Q: A target arginine sits between two binder aspartates, with a phenylalanine packed against it. What surrounds it in this complex of a minibinder with a Providencia fimbrial-type adhesion domain-containing protein?

Target: MIIFFSGFCFAETYSLTIKVDVIESTCDIYGNDGPGNPIEVSFGEMNLNGFTSERYTRDIHYAIDCGGNTSSNPNLKLKFESDISDFDATLVKTSNPKLGLKIQADNKLLSPNEYRNFTYSNKPLLSVSPVLDEGKKIEFGAFTAIGRLKVEYQ

Starting binder: SELERRLREVKRKIRELVREDAEEDPDSPLIIVNVYPKPESGEITLEEELEMYELLYEHVRDFIRESRRERERRRRARAAGILPDLQ

Predicted complex (target, then binder):
């Protein structure tokens, strides 16, 4: 007995044009300690005498893994999501109200909560620098800051 | 020592908070910046280190709590049709 009336007939994929709104894959972002760990940045010793932000610039070491779509070199955007310093809206807030953090992407200012566009193969070099509120007496001591790195498809 | 035990405990609490946050928001890692100024006379003491990590714990805890509240506000606004479904 035969059969087949066409094994090709709607068993193949293109007779089935279902427009599925594909939920875009998200990209994993992680630092040197791997996924699920925070990315930590330490400035070490900081001398207030002769201070410049450039002296204490540190890279934020991170990787992006977007899974199987990397060969297309997708268009992405990133932001550093954080609270904003009390004295300068372009700076990340720290536990010290007279100290903010400047984030840069490829040596250009990245203001808190603003996106920067890039392509997957060309991710920005991120860096952070402390910035003092000029003309204010700053107290010596430890400080902390926290934010989120977010990456999305454009 | 007791200071060393307390320091290990606060570090453990921070790691647990960060792990829980990574489970809740896996695509948006926290960035934690610590400054640990080295005193001119040598190294920081265990007591100073503990104070810094206690400050960090409070900062991380509060940041994560506000993140949770913001996600809940966005979820409620989307359900009410006030805010588009963003991603």
């Amino acid at each position: 007995m035969i059969i087949f009336f066409s094994g090709f007939c709607f068993a193949e994929t293109y007779s089935l044009t279902i427009k599925v709104d594909v939920i875009e894959s998200t990209c994993d972002i992680y630092g040197n300690d791997g996924p699920g760990n925070p990315i930590e940045v330490s400035f070490g010793e900081m001398n207030l005498n002769g201070f410049t932000s450039e002296r204490y610039t540190r890279d934020i070491h991170y990787a992006i893994d977007c899974g199987g779509n990397t060969s297309s070199n997708p268009n992405l955007k990133l932001k550093f999501e954080s609270d904003i310093s009390d004295f300068d809206a372009t700076l990340v807030k720290t536990s010290n109200p007279k100290l903010g953090l400047k984030i840069q992407a490829d040596n250009k200012l990245l203001s808190p909560n603003e996106y920067r566009n890039f392509t997957y193969s060309n991710k920005p070099l991120l860096s952070v620098s402390p910035v003092l509120d000029e003309g204010k007496k700053i107290e010596f001591g430890a400080f902390t800051a926290i934010g989120r790195l977010k990456v999305e498809y454009q | 020592s007791e200071l060393e035990r307390r320091l290990r405990e606060v570090k453990r609490k921070i790691r647990e908070l960060v792990r829980e946050d990574a489970e809740e928001d896996p695509d948006s890692p926290l960035i934690i910046v610590n400054v640990y100024p080295k005193p001119e006379s040598g190294e920081i003491t265990l007591e100073e280190e503990l104070e810094m990590y206690e400050l960090l714990y409070e900062h991380v805890r509060d940041f994560i709590r506000e993140s949770r509240r913001e996600r809940e506000r966005r979820r409620r606004a989307r359900a009410a049709g006030i805010l588009p479904d963003l991603q």

A: The binder lays a strand between two target strands, pairing with both backbones, while its second helix covers target Thr144, Ile146 and that arginine, Arg148. All structures and binding outcomes here are computed, and would take experiments to confirm.

Q: Would changing binder Ser28 to Ala leave binding unaffected?

A: Yes, predicted binding is essentially unaffected, so the starting design remains the current lead. Either loop residue touches target Arg148 and Lys150 and hydrogen-bonds to Arg148 through backbone, suggesting the hydroxyl is dispensable.

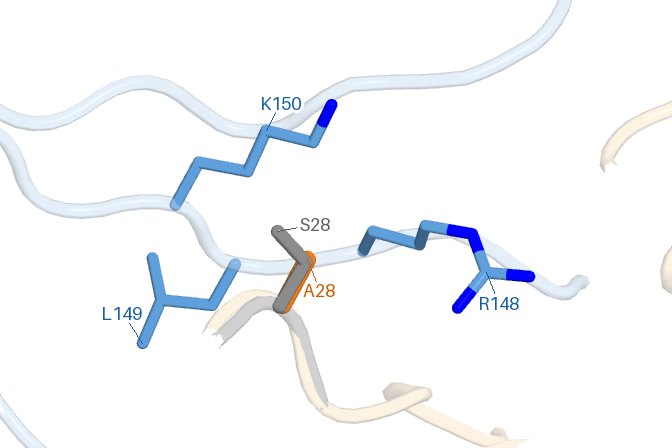
Ser28 to Ala, old side chain gray and new orange, with target Arg148, Leu149 and Lys150 in blue. In every panel, a dashed line is a polar contact in that particular model; the discussion ignores those that don't recur across predictions.

Q: Up, down or flat: how does Leu56 to Val affect binding?

A: Up, in the prediction, and Val56 is carried forward. Both side chains reach target Thr144 from the second helix, but the variant gains backbone hydrogen bonds elsewhere, to target Thr144, Gly141 and Leu48, while shedding some packing. The smaller residue may let the binder's strand settle closer.

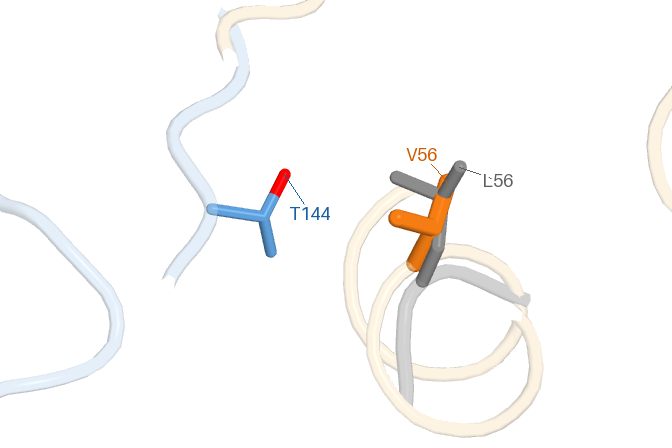
Leu56 to Val beside target Thr144.

Q: Does Phe63 to Gly reduce affinity?

A: Yes, predicted affinity falls sharply. The ring covers target Ile146, Gly147 and Arg148, whereas glycine only grazes Ile146 and may also loosen the second helix.

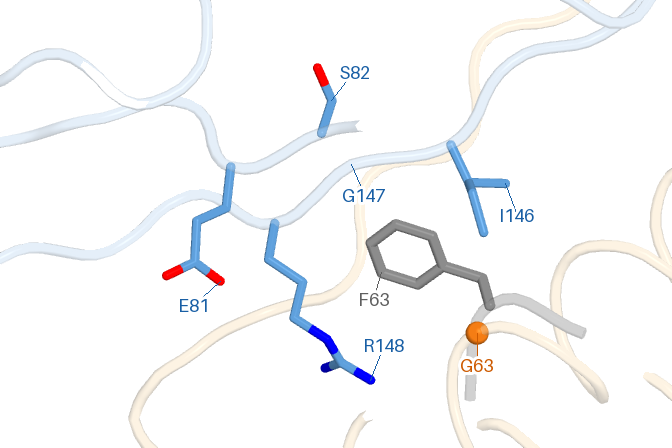
Phe63 to Gly beside target Ile146, Gly147 and Arg148.

Q: Does Asn34 to Arg give the target a stronger partner than the current lead?

A: No, a weaker one is predicted. This strand position keeps its backbone bonds to target Val41 and Phe43 and adds a salt bridge to Glu40. However, binder Pro37 loses contact with target Leu48 and its bond to Gly141, which may outweigh the new charge pair.

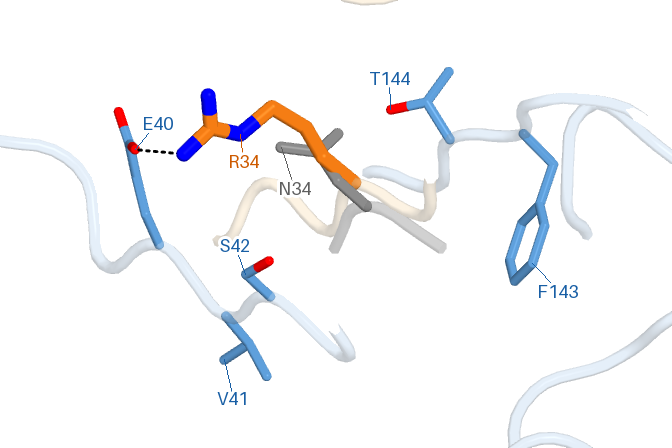
Asn34 to Arg near target Glu40, Val41 and Ser42.

Q: Is it true that Leu30 to Glu would leave binding unaffected?

A: No, predicted binding drops steeply. Leucine pairs with the backbone of target Ile39 and leans on Arg148. The variant cannot be placed reliably, so its contacts are unknown; perhaps a charge is poorly tolerated where the binder's strand begins.

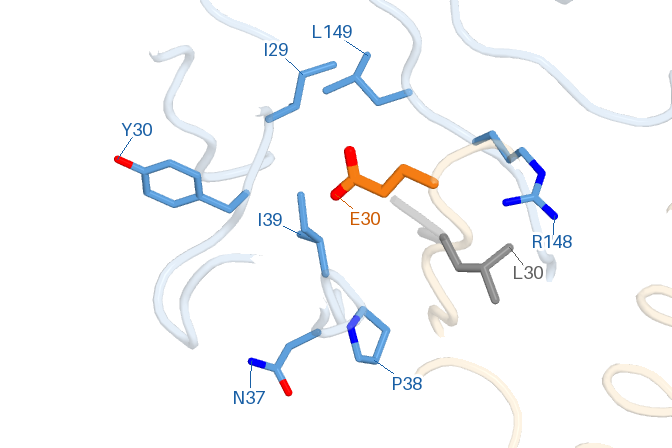
Leu30 to Glu, overlaid on the earlier pose, near target Pro38, Ile39 and Arg148.

Q: Does binding go up, down or stay flat with Asn34 to Glu?

A: Far down, as modelled. Backbone pairing with target Val41 and Phe43 survives, but binder Pro37 loses the same contacts as in the arginine variant. Both charges fare worse, suggesting that a short, neutral side chain suits this position.

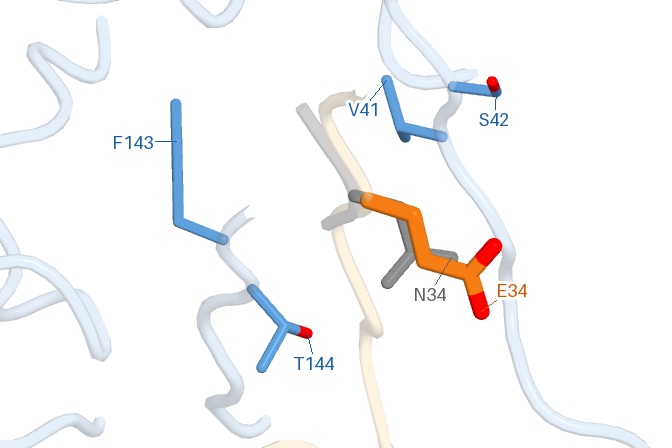
Asn34 to Glu near target Val41, Ser42 and Thr144.

Q: Does Phe63 to Asn lower affinity?

A: Yes, computed affinity decreases greatly. Asparagine touches target Ile146 and hydrogen-bonds to Arg148, but packing against Gly147 and Arg148 goes, as do backbone bonds elsewhere to target Gly141 and Leu48. Together with glycine, this points to a need for broad nonpolar coverage.

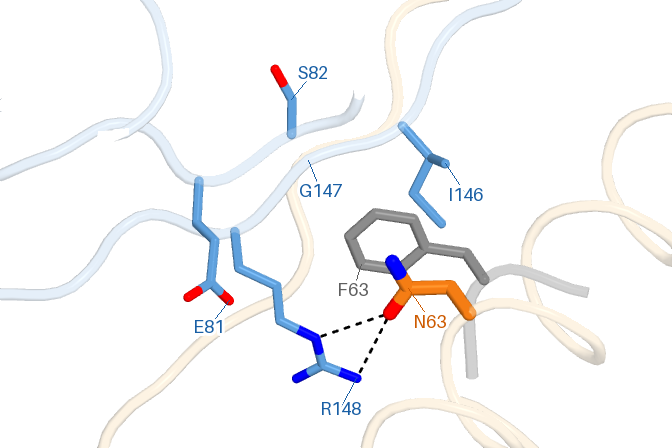
Phe63 to Asn beside target Ile146, Gly147 and Arg148.

Q: Would Asp27 to His make a stronger partner?

A: Yes, a stronger one is predicted, and His27 joins Val56 in the current lead. The loop aspartate hydrogen-bonds to target Thr26 but sits near the similarly charged Asp28. Histidine packs against both, hydrogen-bonds to Asp28 and pairs with the backbone of target Ile29. Replacing repulsion with a hydrogen bond plausibly explains the gain.

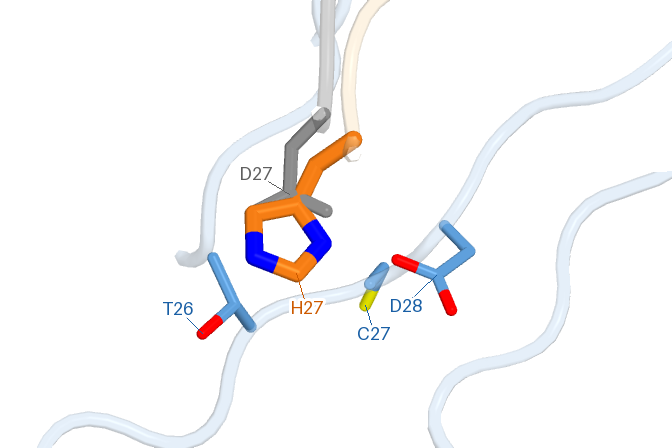
Asp27 to His beside target Thr26, Cys27 and Asp28.

Q: Would binding be unaffected by Val33 to Leu?

A: No, it is expected to drop. Valine points from the strand toward target Phe43 and Leu101, and leucine additionally reaches Val41, Val128 and Ala145. Yet the binder's preceding loop loses contacts, including the His27 backbone bond, so the extra packing may come at a cost elsewhere.

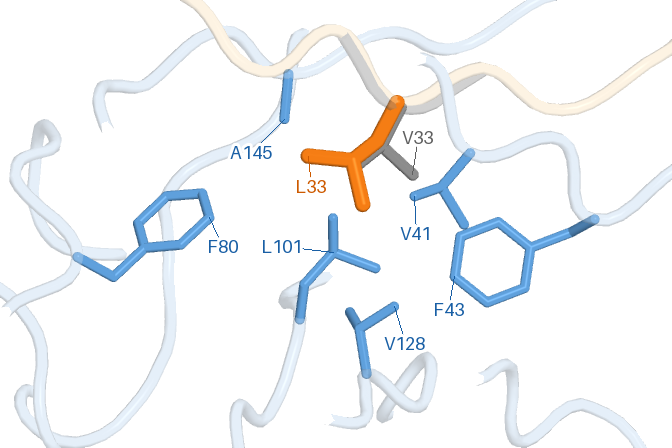
Val33 to Leu among target Val41, Phe43, Leu101 and Val128.

Q: Up, down or flat for Pro26 to His?

A: Flat, by prediction, and proline stays. Either loop residue only brushes target Asp28, so this position probably contributes little.

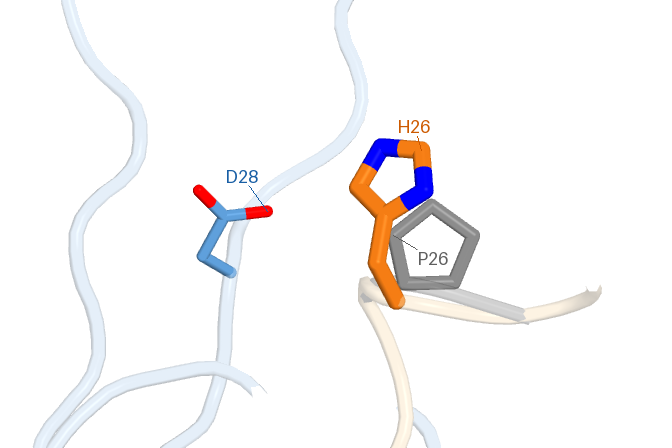
Pro26 to His near target Asp28.

Q: Does Ile31 to Tyr reduce affinity?

A: Yes, modelled affinity decreases greatly. This strand isoleucine nestles against target Ile39, Phe80, Gly147 and Leu149. Tyrosine trades packing on the last two for Val41 and Ile60, and neighboring binder residues lose contacts. A bulky ring with a hydroxyl probably fits this greasy pocket poorly.

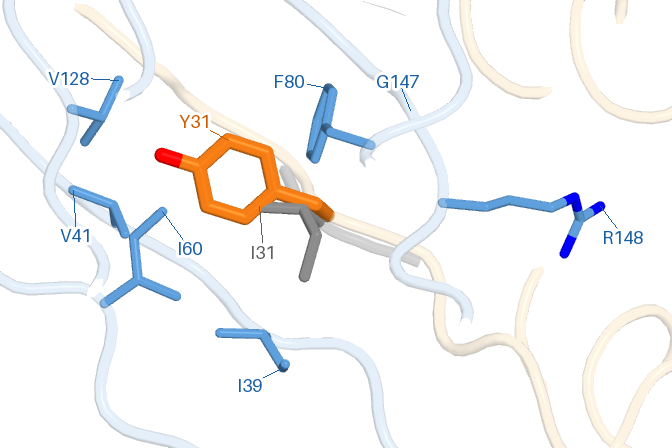
Ile31 to Tyr among target Ile39, Val41, Ile60 and Phe80.

Q: Does the target get a stronger partner with Val18 to Trp?

A: No, a weaker one is computed. Both first-helix residues rest on target Pro38, so the larger ring finds nothing new. Meanwhile binder Asn34 switches from target Ser42 to Thr144, and binder Val35 loses packing against target Phe143, hinting at a shifted strand.

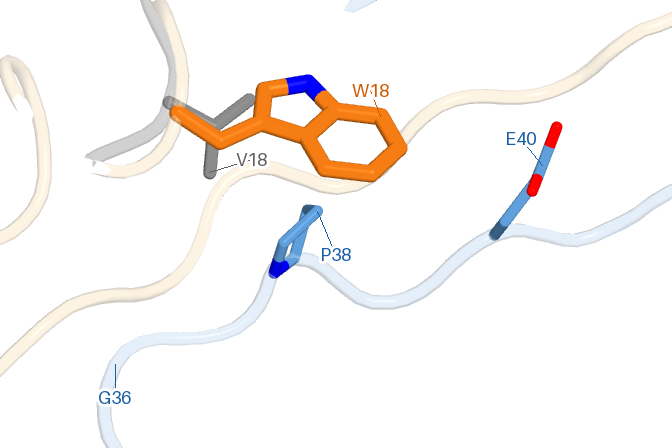
Val18 to Trp near target Gly36, Pro38 and Glu40.

Q: Is it true that Gly42 to Tyr would leave binding unchanged?

A: No, predicted binding falls sharply. Glycine makes a backbone hydrogen bond to target Glu45, whereas tyrosine finds no lasting contact, and binder Ile44 slips off target Gly44. The loop may need a shape that glycine adopts more easily.

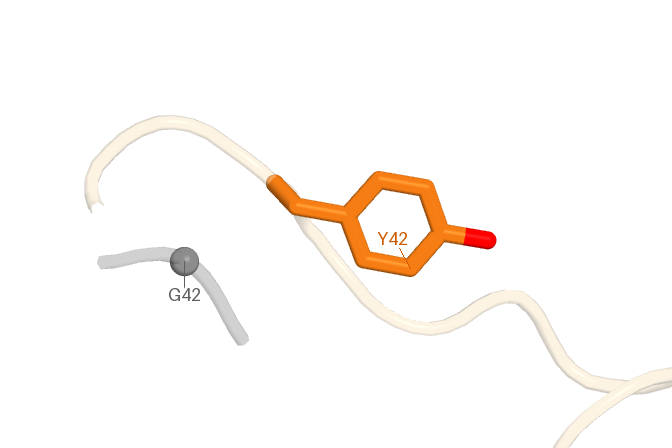
Gly42 to Tyr, with the old binder overlaid on the new pose and no target residue close enough to draw.

Q: Which way does Val35 to Gly move binding: up, down or flat?

A: Up, according to the prediction, and Gly35 enters the current lead. Valine's packing against target Phe43, Met46 and Phe143 disappears, but the backbone bond to Phe143 holds, and binder Pro37 regains its bond to target Gly141. Glycine may let the strand seat better, though the contacts explain this only partly.

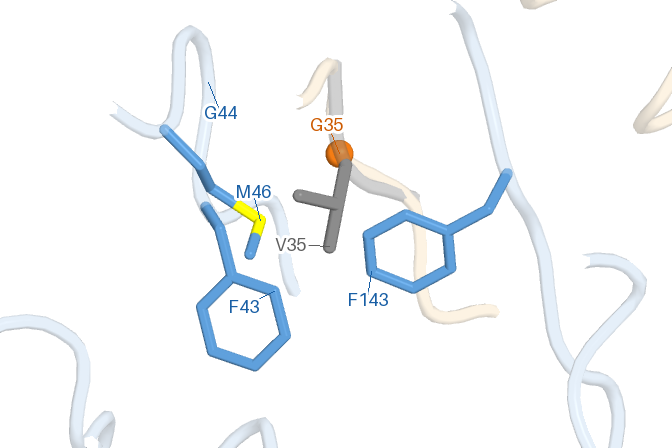
Val35 to Gly near target Phe43, Met46 and Phe143.

Q: Does Val33 to Phe cost affinity?

A: No, predicted affinity seems steady, and valine stays. The ring adds contacts with target Val41, Ile60, Phe80, Val128 and Ala145, while binder Ile31 and Val56 lose some packing. Leucine fares worse, albeit in a design without Gly35, so size alone does not explain this position.

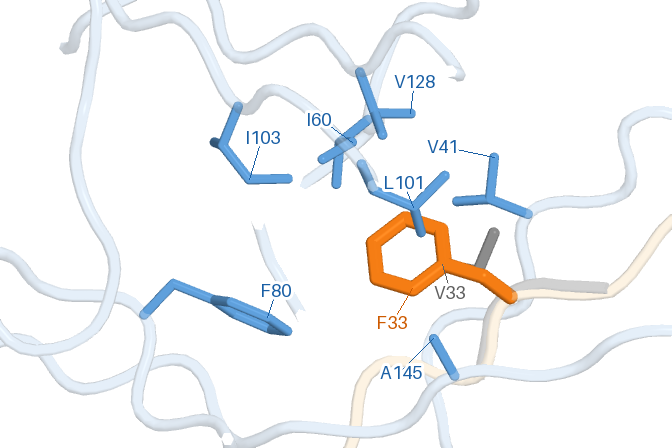
Val33 to Phe among target Val41, Ile60, Phe80 and Leu101.

Q: Is the Ile44 to Val variant a stronger partner than the current lead?

A: No, an equivalent one is predicted, so isoleucine stays. The shorter loop residue keeps touching target Glu45 and loses Gly44, apparently a minor contact.

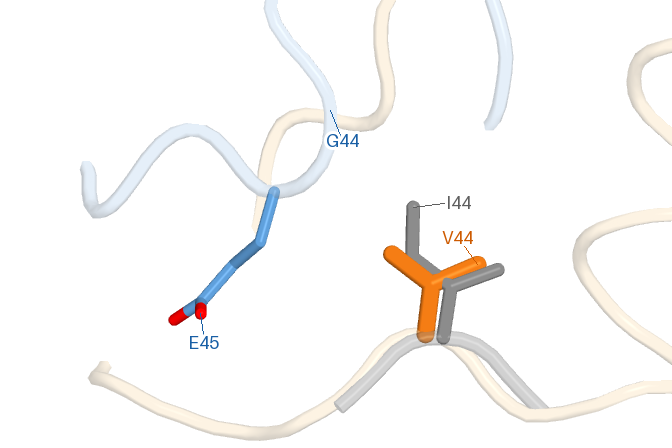
Ile44 to Val beside target Gly44 and Glu45.

Q: Which design comes out best overall?

A: The one combining Leu56 to Val, Asp27 to His and Val35 to Gly. It is predicted to bind far better than the start, with a confidently modelled interface.

Its sequence: SELERRLREVKRKIRELVREDAEEDPHSPLIIVNGYPKPESGEITLEEELEMYELVYEHVRDFIRESRRERERRRRARAAGILPDLQ

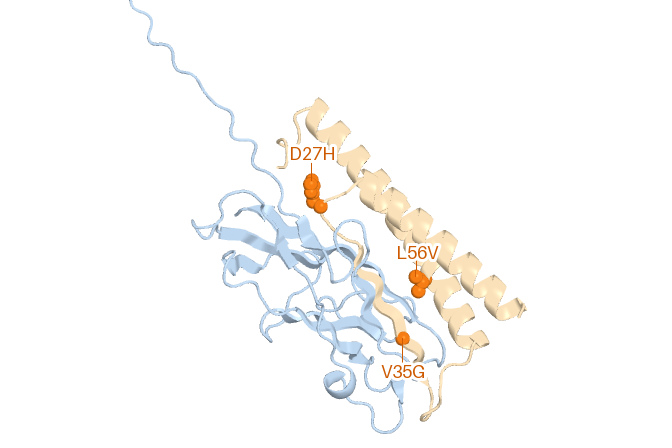
The final complex, target pale blue and binder pale orange, with side chains that differ from the start as orange spheres.

Q: What does this target want from a binder?

A: The predictions favor a strand, binder residues 30 to 38, paired with target backbone on both sides. Along it they favor nonpolar Leu30, aliphatic Ile31 and compact Val33, then neutral Asn34 and flexible Gly35. On the second helix they favor small Val56 against target Thr144 and aromatic Phe63 across target Ile146 to Arg148. In the loops, they favor keeping Gly42 and offering target Asp28 a hydrogen-bonding partner such as His27 in place of another acid.

They disfavor glutamate at binder position 30, either charge at 34, large aromatics at 18, 31 or 42, and removing the ring at 63. Extra contacts alone do not ensure better predicted binding, especially when backbone pairing suffers elsewhere.